# Side-chain swaps in a minibinder against a Shewanella CbrC family protein

A phenylalanine set in a loop, between a proline-containing stretch and a run of acidic residues, is the landmark of this site. The target is a CbrC family protein from Shewanella, possibly just one domain of it, and the binder is a helical miniprotein of 66 residues.

Target sequence: MSIRFPANWPIFKYHPDPIASGVIIRFDGHCPCCQQQRGWGYVGPFFCVDEVENLCPWCIADGRAAQQFDLTFIDEFSMEQLGDSAKDAELMQRTPNYFYLAMNDSWPHHCGDYCRVVPTTEITATAAVAAHQQQLQADITRVCQENDLTEDEFNALIAQDDAPFAVQLFQCCHCHQFRLTGGFE

Starting binder: SKREKLIEYIEEFLKENNDEKKTPKELFLAFMEKISKDEEKKEVAEDFSYYEILSLFKAILRLLRR

This is the structural model for those sequences.
């Protein structure tokens, strides 16, 4: 049985597997926050005036990176916050973002909490749409409207390996209903 | 540095054009159009991808609206 995560790996409630998502990778240099060689670095999106690279997962998870560099990982302009200060801070300051092609990223919520990122290694967007279309229909309609797509065009785009269109699957942490967002680069 | 100049251009634009009735995307597109018409600013911006400029623009906007 393979070990899924390194020893002492931090818990990311809203993005449980950032390695599978590709936003955290092997990195042998020093974290610019804690100055330690932790073996891992963050290469995903974030919003920071300072020039910062390869933050380690531990400094993300405990909020040191966000505090030290006055940054957020999630774009507050692209989402409606819950207004729960603890959940909002966890998402904005202590959660690795996901890769997106455009600055139309969003982070859905459900059951009074933010949803978790679901990586393609767990289920692909195409498979999720096929299996759970009724629960995803409102999100599919919204993404199509936002991007001037028909549903046939949407389905064709998500089936292509190299399309300039990306879908990110999410799941409610409580009832396990799927959500999605997407957009062009 | 070119990055420091880009930050200055964004700050200058936002001090003059931070209309809260416009979305951040609308402000960003107006910024990009304005710098495309200024040869010096255009040359500085060419060192950065569209995404890098947008991310920096939103980071500065967040700090100004805080």
């Amino acid at each position: 049985m393979s070990i899924r995560f390194p020893a002492n790996w931090p818990i990311f409630k809203y993005h449980p597997d950032p390695i599978a998502s590709g936003v955290i990778i092997r990195f042998d240099g020093h974290c610019p926050c804690c100055q330690q060689q932790r073996g891992w670095g963050y290469v995903g999106p974030f919003f920071c005036v300072d020039e910062v690279e390869n933050l380690c997962p531990w400094c993300i998870a405990d909020g040191r990176a966000a505090q030290q560099f006055d940054l957020t990982f999630i774009d507050e302009f692209s989402m409606e916050q819950l207004g729960d200060s603890a959940k909002d801070a966890e998402l904005m300051q202590r959660t690795p973002n996901y890769f997106y092609l455009a600055m139309n990223d969003s982070w859905p919520h459900h059951c009074g909490d933010y949803c978790r990122v679901v990586p393609t290694t767990e289920i692909t967007a195409t498979a999720a749409v096929a299996a759970h279309q009724q629960q995803l229909q409102a999100d599919i309609t919204r993404v199509c409207q936002e991007n001037d797509l028909t549903e046939d065009e949407f389905n064709a785009l998500i089936a292509q390996d190299d399309a300039p269109f990306a879908v990110q699957l999410f799941q409610c942490c409580h009832c396990h209903q799927f959500r999605l967002t997407g957009g062009f680069e | 540095s070119k990055r420091e100049k880009l930050i200055e251009y964004i700050e200058e634009f936002l001090k003059e054009n931070n209309d809260e009735k416009k979305t951040p995307k609308e402000l960003f597109l107006a910024f990009m159009e304005k710098i495309s018409k200024d040869e010096e600013k255009k040359e500085v911006a060419e060192d950065f991808s569209y995404y890098e400029i947008l991310s920096l623009f939103k980071a500065i906007l967040r700090l100004l609206r805080r």

All structures and outcomes here come from computational prediction, and real binding may differ.

That phenylalanine is F47. The binder lays helix 4 across it, with S55, K58 and A59 against the ring. Binder K58 forms a salt bridge with target D75, and binder R62 and R66 both pair with target D70. Toward the edges, binder Y51 and L54 meet target M103, P24 and L61 meet target F77, and R3 hydrogen-bonds to the backbone of target V49.

Each step is compared with the parent sequence, meaning the best design up to that point. Swaps are always in the binder.

## Step 1: K2->Y

K2->Y is predicted to leave the stability of the complex about the same. Neither lysine nor tyrosine makes a lasting contact with the target from this spot in helix 1. Binder Y50 picks up a contact with target M103, to no evident benefit, and K2 stays.

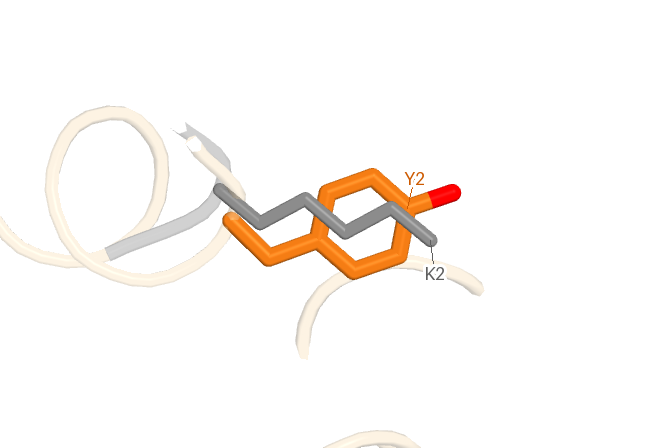
The K2->Y swap, with the old side chain in gray and the new one in orange; target residues, blue in these close-ups, are too distant to appear here. Here and below, any dashes link polar atoms that lie close in one sampled model; the discussion ignores those that don't recur across predictions.

## Step 2: R66->N

R66->N is predicted to destabilize the complex. The arginine, at the tail of the binder, forms a salt bridge with target D70, whereas the shorter, neutral asparagine only grazes target E76. Binder R62 gains a contact with target L71, and L63 one with D70, but these apparently do not replace the charge pair. The parent sequence keeps R66.

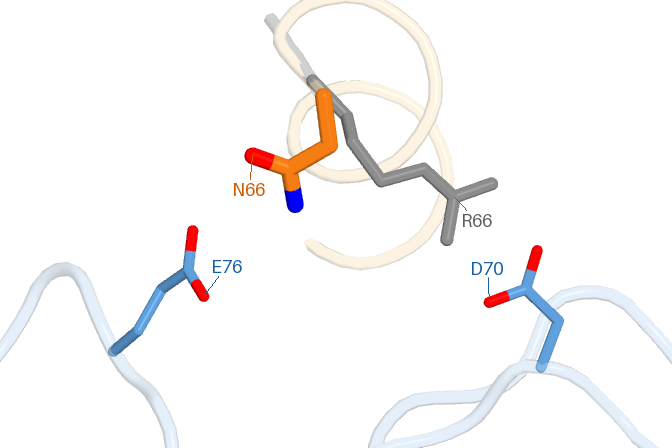
R66->N with target D70 and E76.

## Step 3: A59->L

With A59->L, the prediction is a severe destabilization. The alanine's methyl group sits against target F47 and C48 at the center of the interface, and with leucine there the binder can no longer be placed reliably. The likely reason is that helix 4 lies too close to the target loop to admit a larger side chain. The swap is dropped.

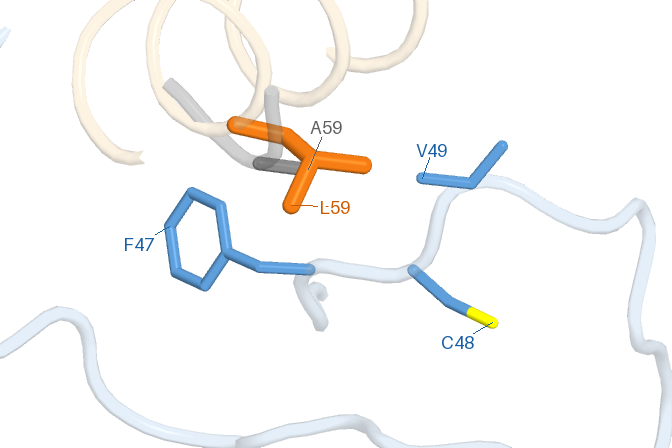
A59->L beside target F47, C48 and V49.

## Step 4: Y50->K and L63->R

Together, Y50->K and L63->R are predicted to stabilize the complex. Position 50 has no persistent target contact before or after. At 63, a leucine that only brushes target V49 and D70 becomes an arginine that rests against V49 and forms a salt bridge with D70. Binder F28 also comes into contact with target M103.

Arginine suits such a spot, with an aliphatic stem for the valine and a charged tip for the aspartate, although this step cannot divide the credit between the swaps. Both enter the parent sequence.

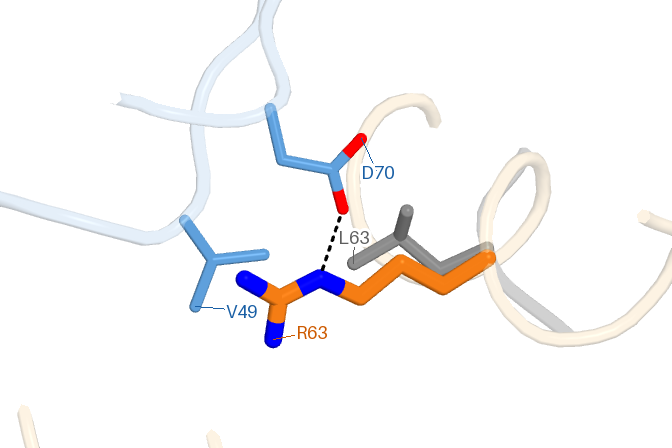
L63->R with target V49 and D70.

## Step 5: A59->Y

A59->Y is predicted to destabilize the complex sharply. The alanine's fit against target F47 and C48 gives way to a model with no dependable binding position. An aromatic ring fares like the branched leucine, which points to size as the problem. A59 remains.

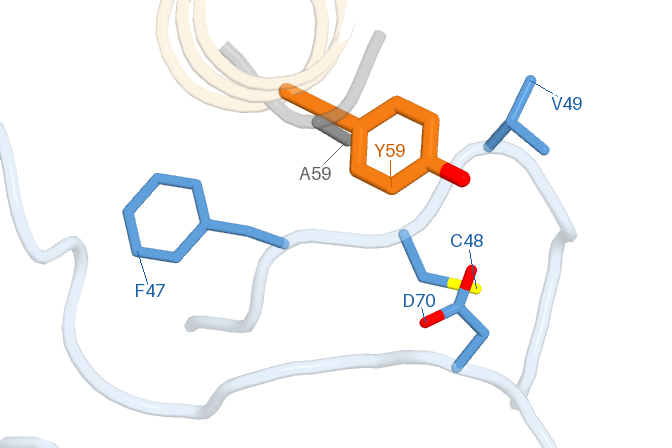
A59->Y among target F47, C48, V49 and D70.

## Step 6: S55->L

A more stable complex is predicted for S55->L. Serine touches target F47, while leucine keeps that contact and extends to target P45. The two rings offer a nonpolar surface that leucine probably covers better than a small hydroxyl side chain can. Just one helical turn from A59, then, there is room for bulk. L55 joins the parent sequence.

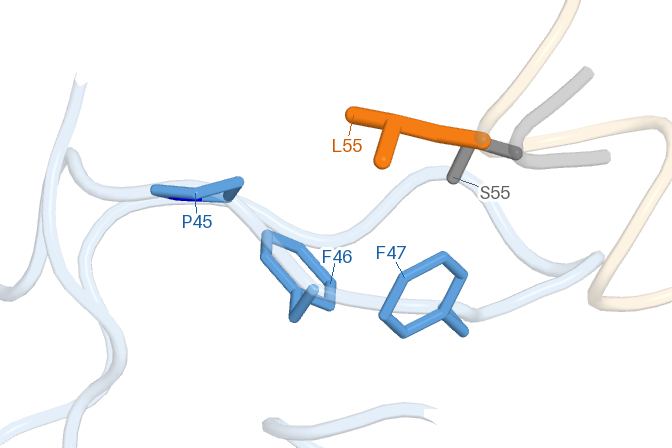
S55->L against target P45, F46 and F47.

## Step 7: R63->N

Exchanging R63->N is expected to destabilize the complex. The arginine's contact with target V49 and its salt bridge to D70 dwindle to glancing touches, and neighboring binder R62 loses its own bridge to D70. This isolates position 63 and supports the idea that its arginine contributed in step 4. R63 is retained.

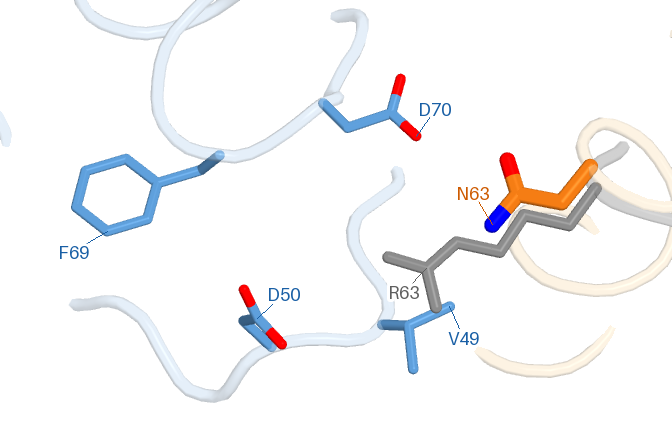
R63->N near target V49, D50, F69 and D70.

## Step 8: R63->K

R63->K makes little difference to predicted stability. Lysine preserves the salt bridge with target D70 but gives up the contact with V49. Set beside the asparagine result, this suggests that a positive charge with enough reach matters more here than covering the valine. The parent sequence is unchanged.

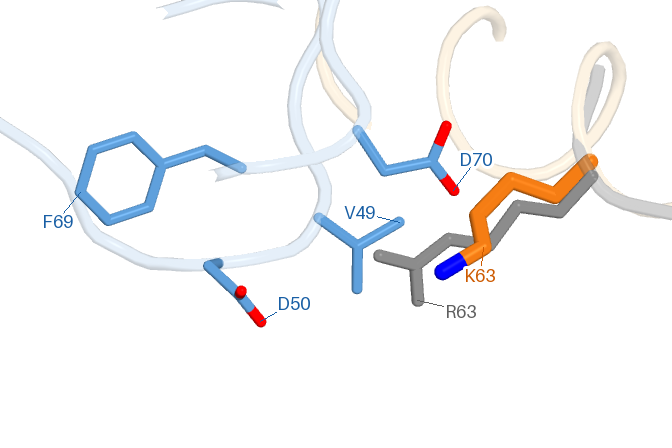
R63->K near target V49, D50, F69 and D70.

## Step 9: P24->I and L55->P

The pair P24->I and L55->P is predicted to destabilize the complex. Isoleucine at 24, in helix 2, meets target F77 just as proline does. Proline at 55 still touches target F47 but no longer reaches P45, and binder Y51 trades P45 for target A102.

Proline lacks the backbone NH that a helix needs for hydrogen bonding, so position 55 is the likelier culprit, though neither swap is tested alone. Neither is kept.

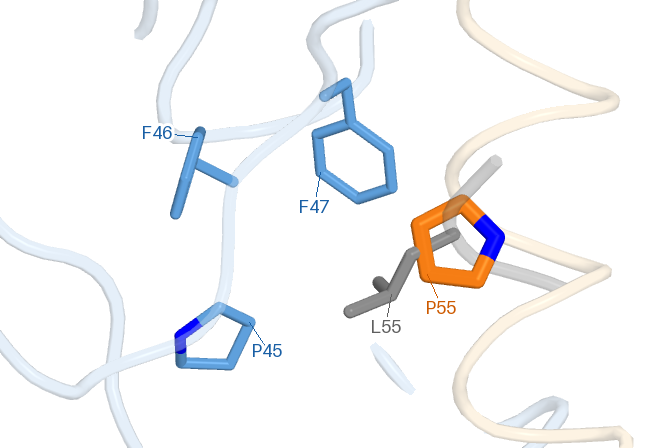
L55->P beside target P45, F46 and F47.

## Step 10: I7->Y and R62->Q

Combining I7->Y with R62->Q leaves predicted stability roughly level. In helix 1, tyrosine settles against target V49, which isoleucine hardly reaches. At 62, arginine pairs with target D70 and leans on T72; glutamine instead hydrogen-bonds to T72 and the E76 backbone and lies against D75 and E76.

The new contacts may offset the lost salt bridge, or R63 may be enough for D70. The parent sequence keeps I7 and R62.

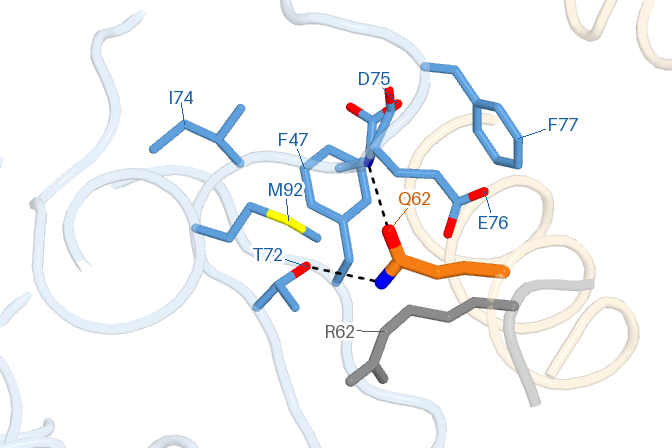
R62->Q among target residues including F47, T72, D75 and E76.

## Step 11: L29->E

No appreciable change in stability is predicted for L29->E. The leucine in helix 2 only skims target M103, and glutamate makes no sustained contact. Binder K25 loses M103 and Y51 loses target L101, so those contacts seem dispensable. L29 stays.

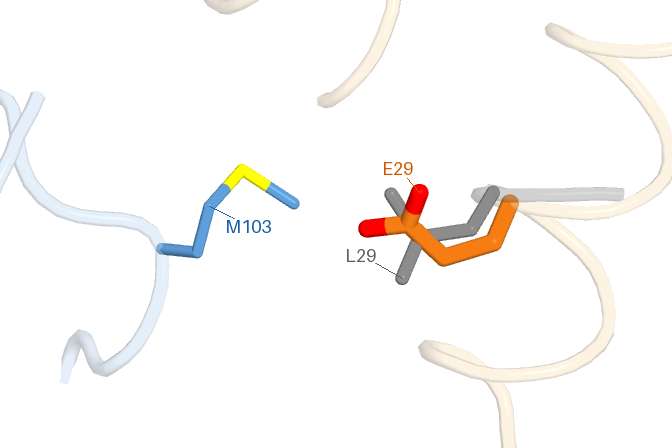
L29->E with target M103.

## Step 12: F28->M and K50->E

F28->M with K50->E is predicted to make the complex less stable. Phenylalanine at 28 lies against target M103, and methionine fails to hold that contact. Position 50 is marginal to M103 with either charge. Binder Y51 loses target P45 and L101, and L55 loses P45, while I7 and A59 gain target V49.

The binder seems to shift toward V49, but either the missing ring or the reversed charge could be responsible. Both swaps are discarded.

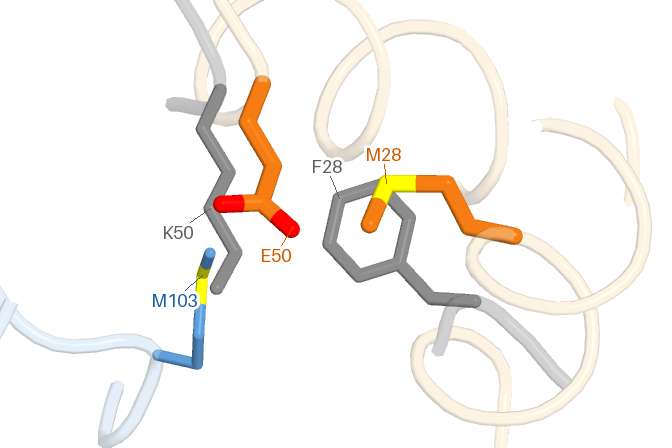
K50->E and F28->M with target M103.

## Step 13: L55->F

L55->F is predicted to be about neutral. Phenylalanine covers target P45 and F47, as leucine does, and also reaches Y100. Binder Y51 lets go of P45 and hydrogen-bonds to the backbone of target L101. The position evidently accepts a larger hydrophobic group without rewarding it, and L55 remains.

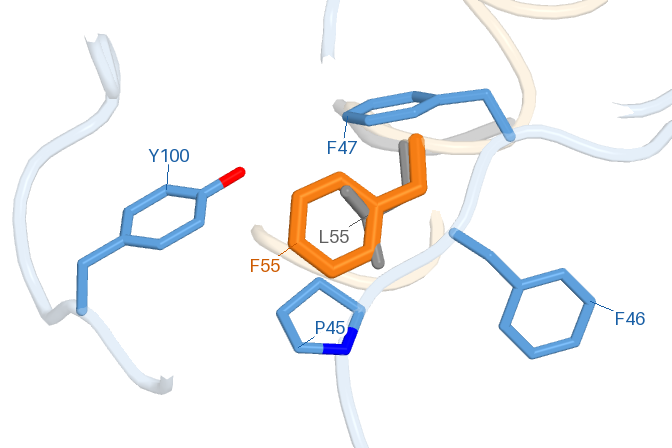
L55->F with target P45, F46, F47 and Y100.

## Step 14: K58->H

Predicted stability hardly moves with K58->H. Lysine lies along target F47 and D75, with a salt bridge to D75 and a hydrogen bond to S78. Histidine lies against the same two residues and hydrogen-bonds to D75, while binder K25 loses target M103. A side chain that covers the ring and offers the aspartate a donor may be sufficient. K58 stays in the parent sequence.

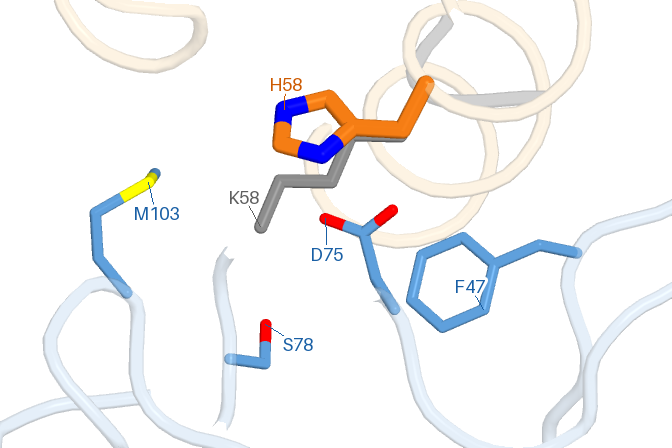
K58->H with target F47, D75, S78 and M103.

## Step 15: F28->R

F28->R is predicted to destabilize the complex greatly. The ring's contact with target M103 disappears, and arginine finds no stable partner on the target. Binder K25 also loses M103, Y51 loses P45 and L101, and I7 gains V49.

Several of these contacts vanish in other steps without a penalty, so the list does not fully explain so large an effect. The phenylalanine may also brace the binder's own helices, a role that would fit the methionine result too. F28 is retained.

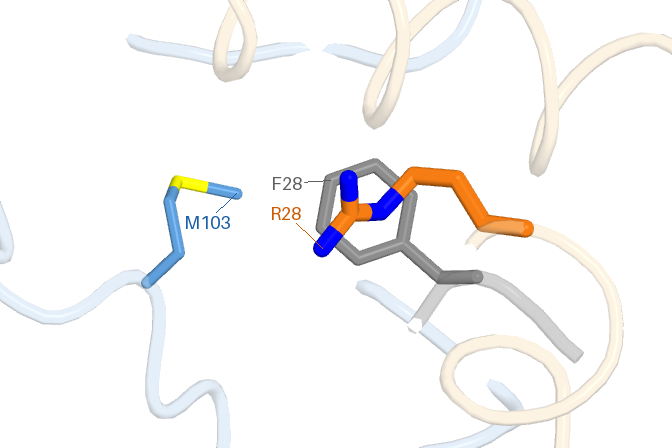
F28->R with target M103.

## Step 16: Y51->R

The complex is predicted to be stabilized by Y51->R. Tyrosine rests on target P45 and L101. Arginine keeps P45, gives up L101 and hydrogen-bonds to the backbone of target F99. Loops often leave backbone carbonyls available, and a long, flexible donor plausibly makes good use of one while its stem stays on the proline. R51 is carried into the parent sequence.

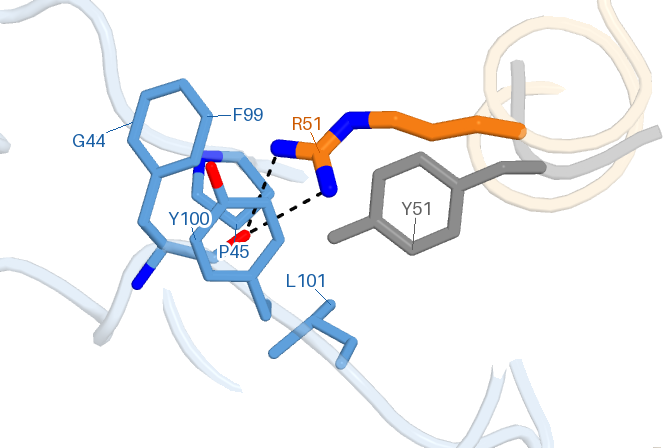
Y51->R with target G44, P45, F99, Y100 and L101.

## Step 17: R65->I

R65->I has essentially no predicted effect on stability. Near the end of helix 4, isoleucine makes a nonpolar contact with target F77, which arginine only brushes. The contacts do not show why this brings no gain. The swap is not adopted.

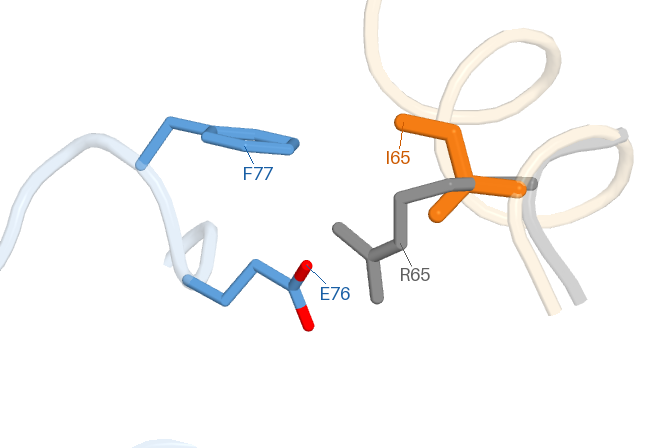
R65->I with target E76 and F77.

## The resulting design

The best design is the parent sequence from step 16, carrying Y50->K, Y51->R, S55->L and L63->R. Its complex is predicted to be far more stable than the starting one, and its interface is modelled with confidence.

Final binder: SKREKLIEYIEEFLKENNDEKKTPKELFLAFMEKISKDEEKKEVAEDFSKREILLLFKAILRRLRR

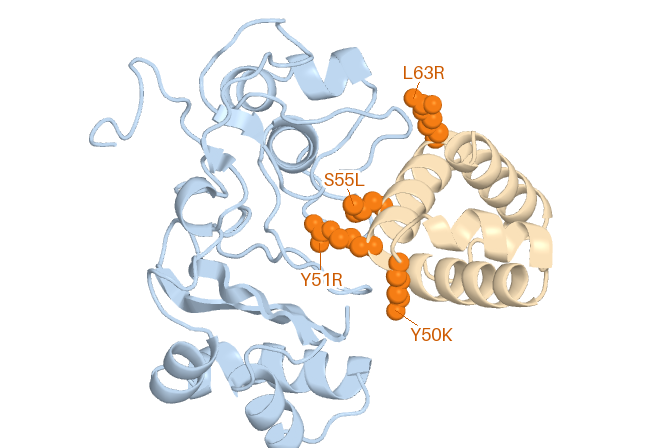
The whole final complex, with the target in pale blue, the binder in pale orange and the side chains that differ from the start as orange spheres.

## What this target wants from a binder

The predictions favor a helix laid closely across target F47. Binder position 59 should stay small, as alanine, while 55 does well with leucine or phenylalanine to span target P45 and F47. Position 58 covers F47 and engages D75, with lysine or histidine serving about equally.

Toward target D70, the predictions favor long, positive side chains: arginine or lysine at binder 63, and arginine at 66, which does better than asparagine in the starting design. Position 62 looks more adaptable, though glutamine is only tried alongside another swap. At the other end, arginine at 51 is favored for reaching the target F99 backbone, and phenylalanine at 28 for lying against M103.

The things to avoid, on these predictions, are bulk at 59, a short neutral residue at 63, arginine in place of the ring at 28 and, probably, proline at 55. Added peripheral contacts with target F77 or Y100 bring no computed advantage by themselves.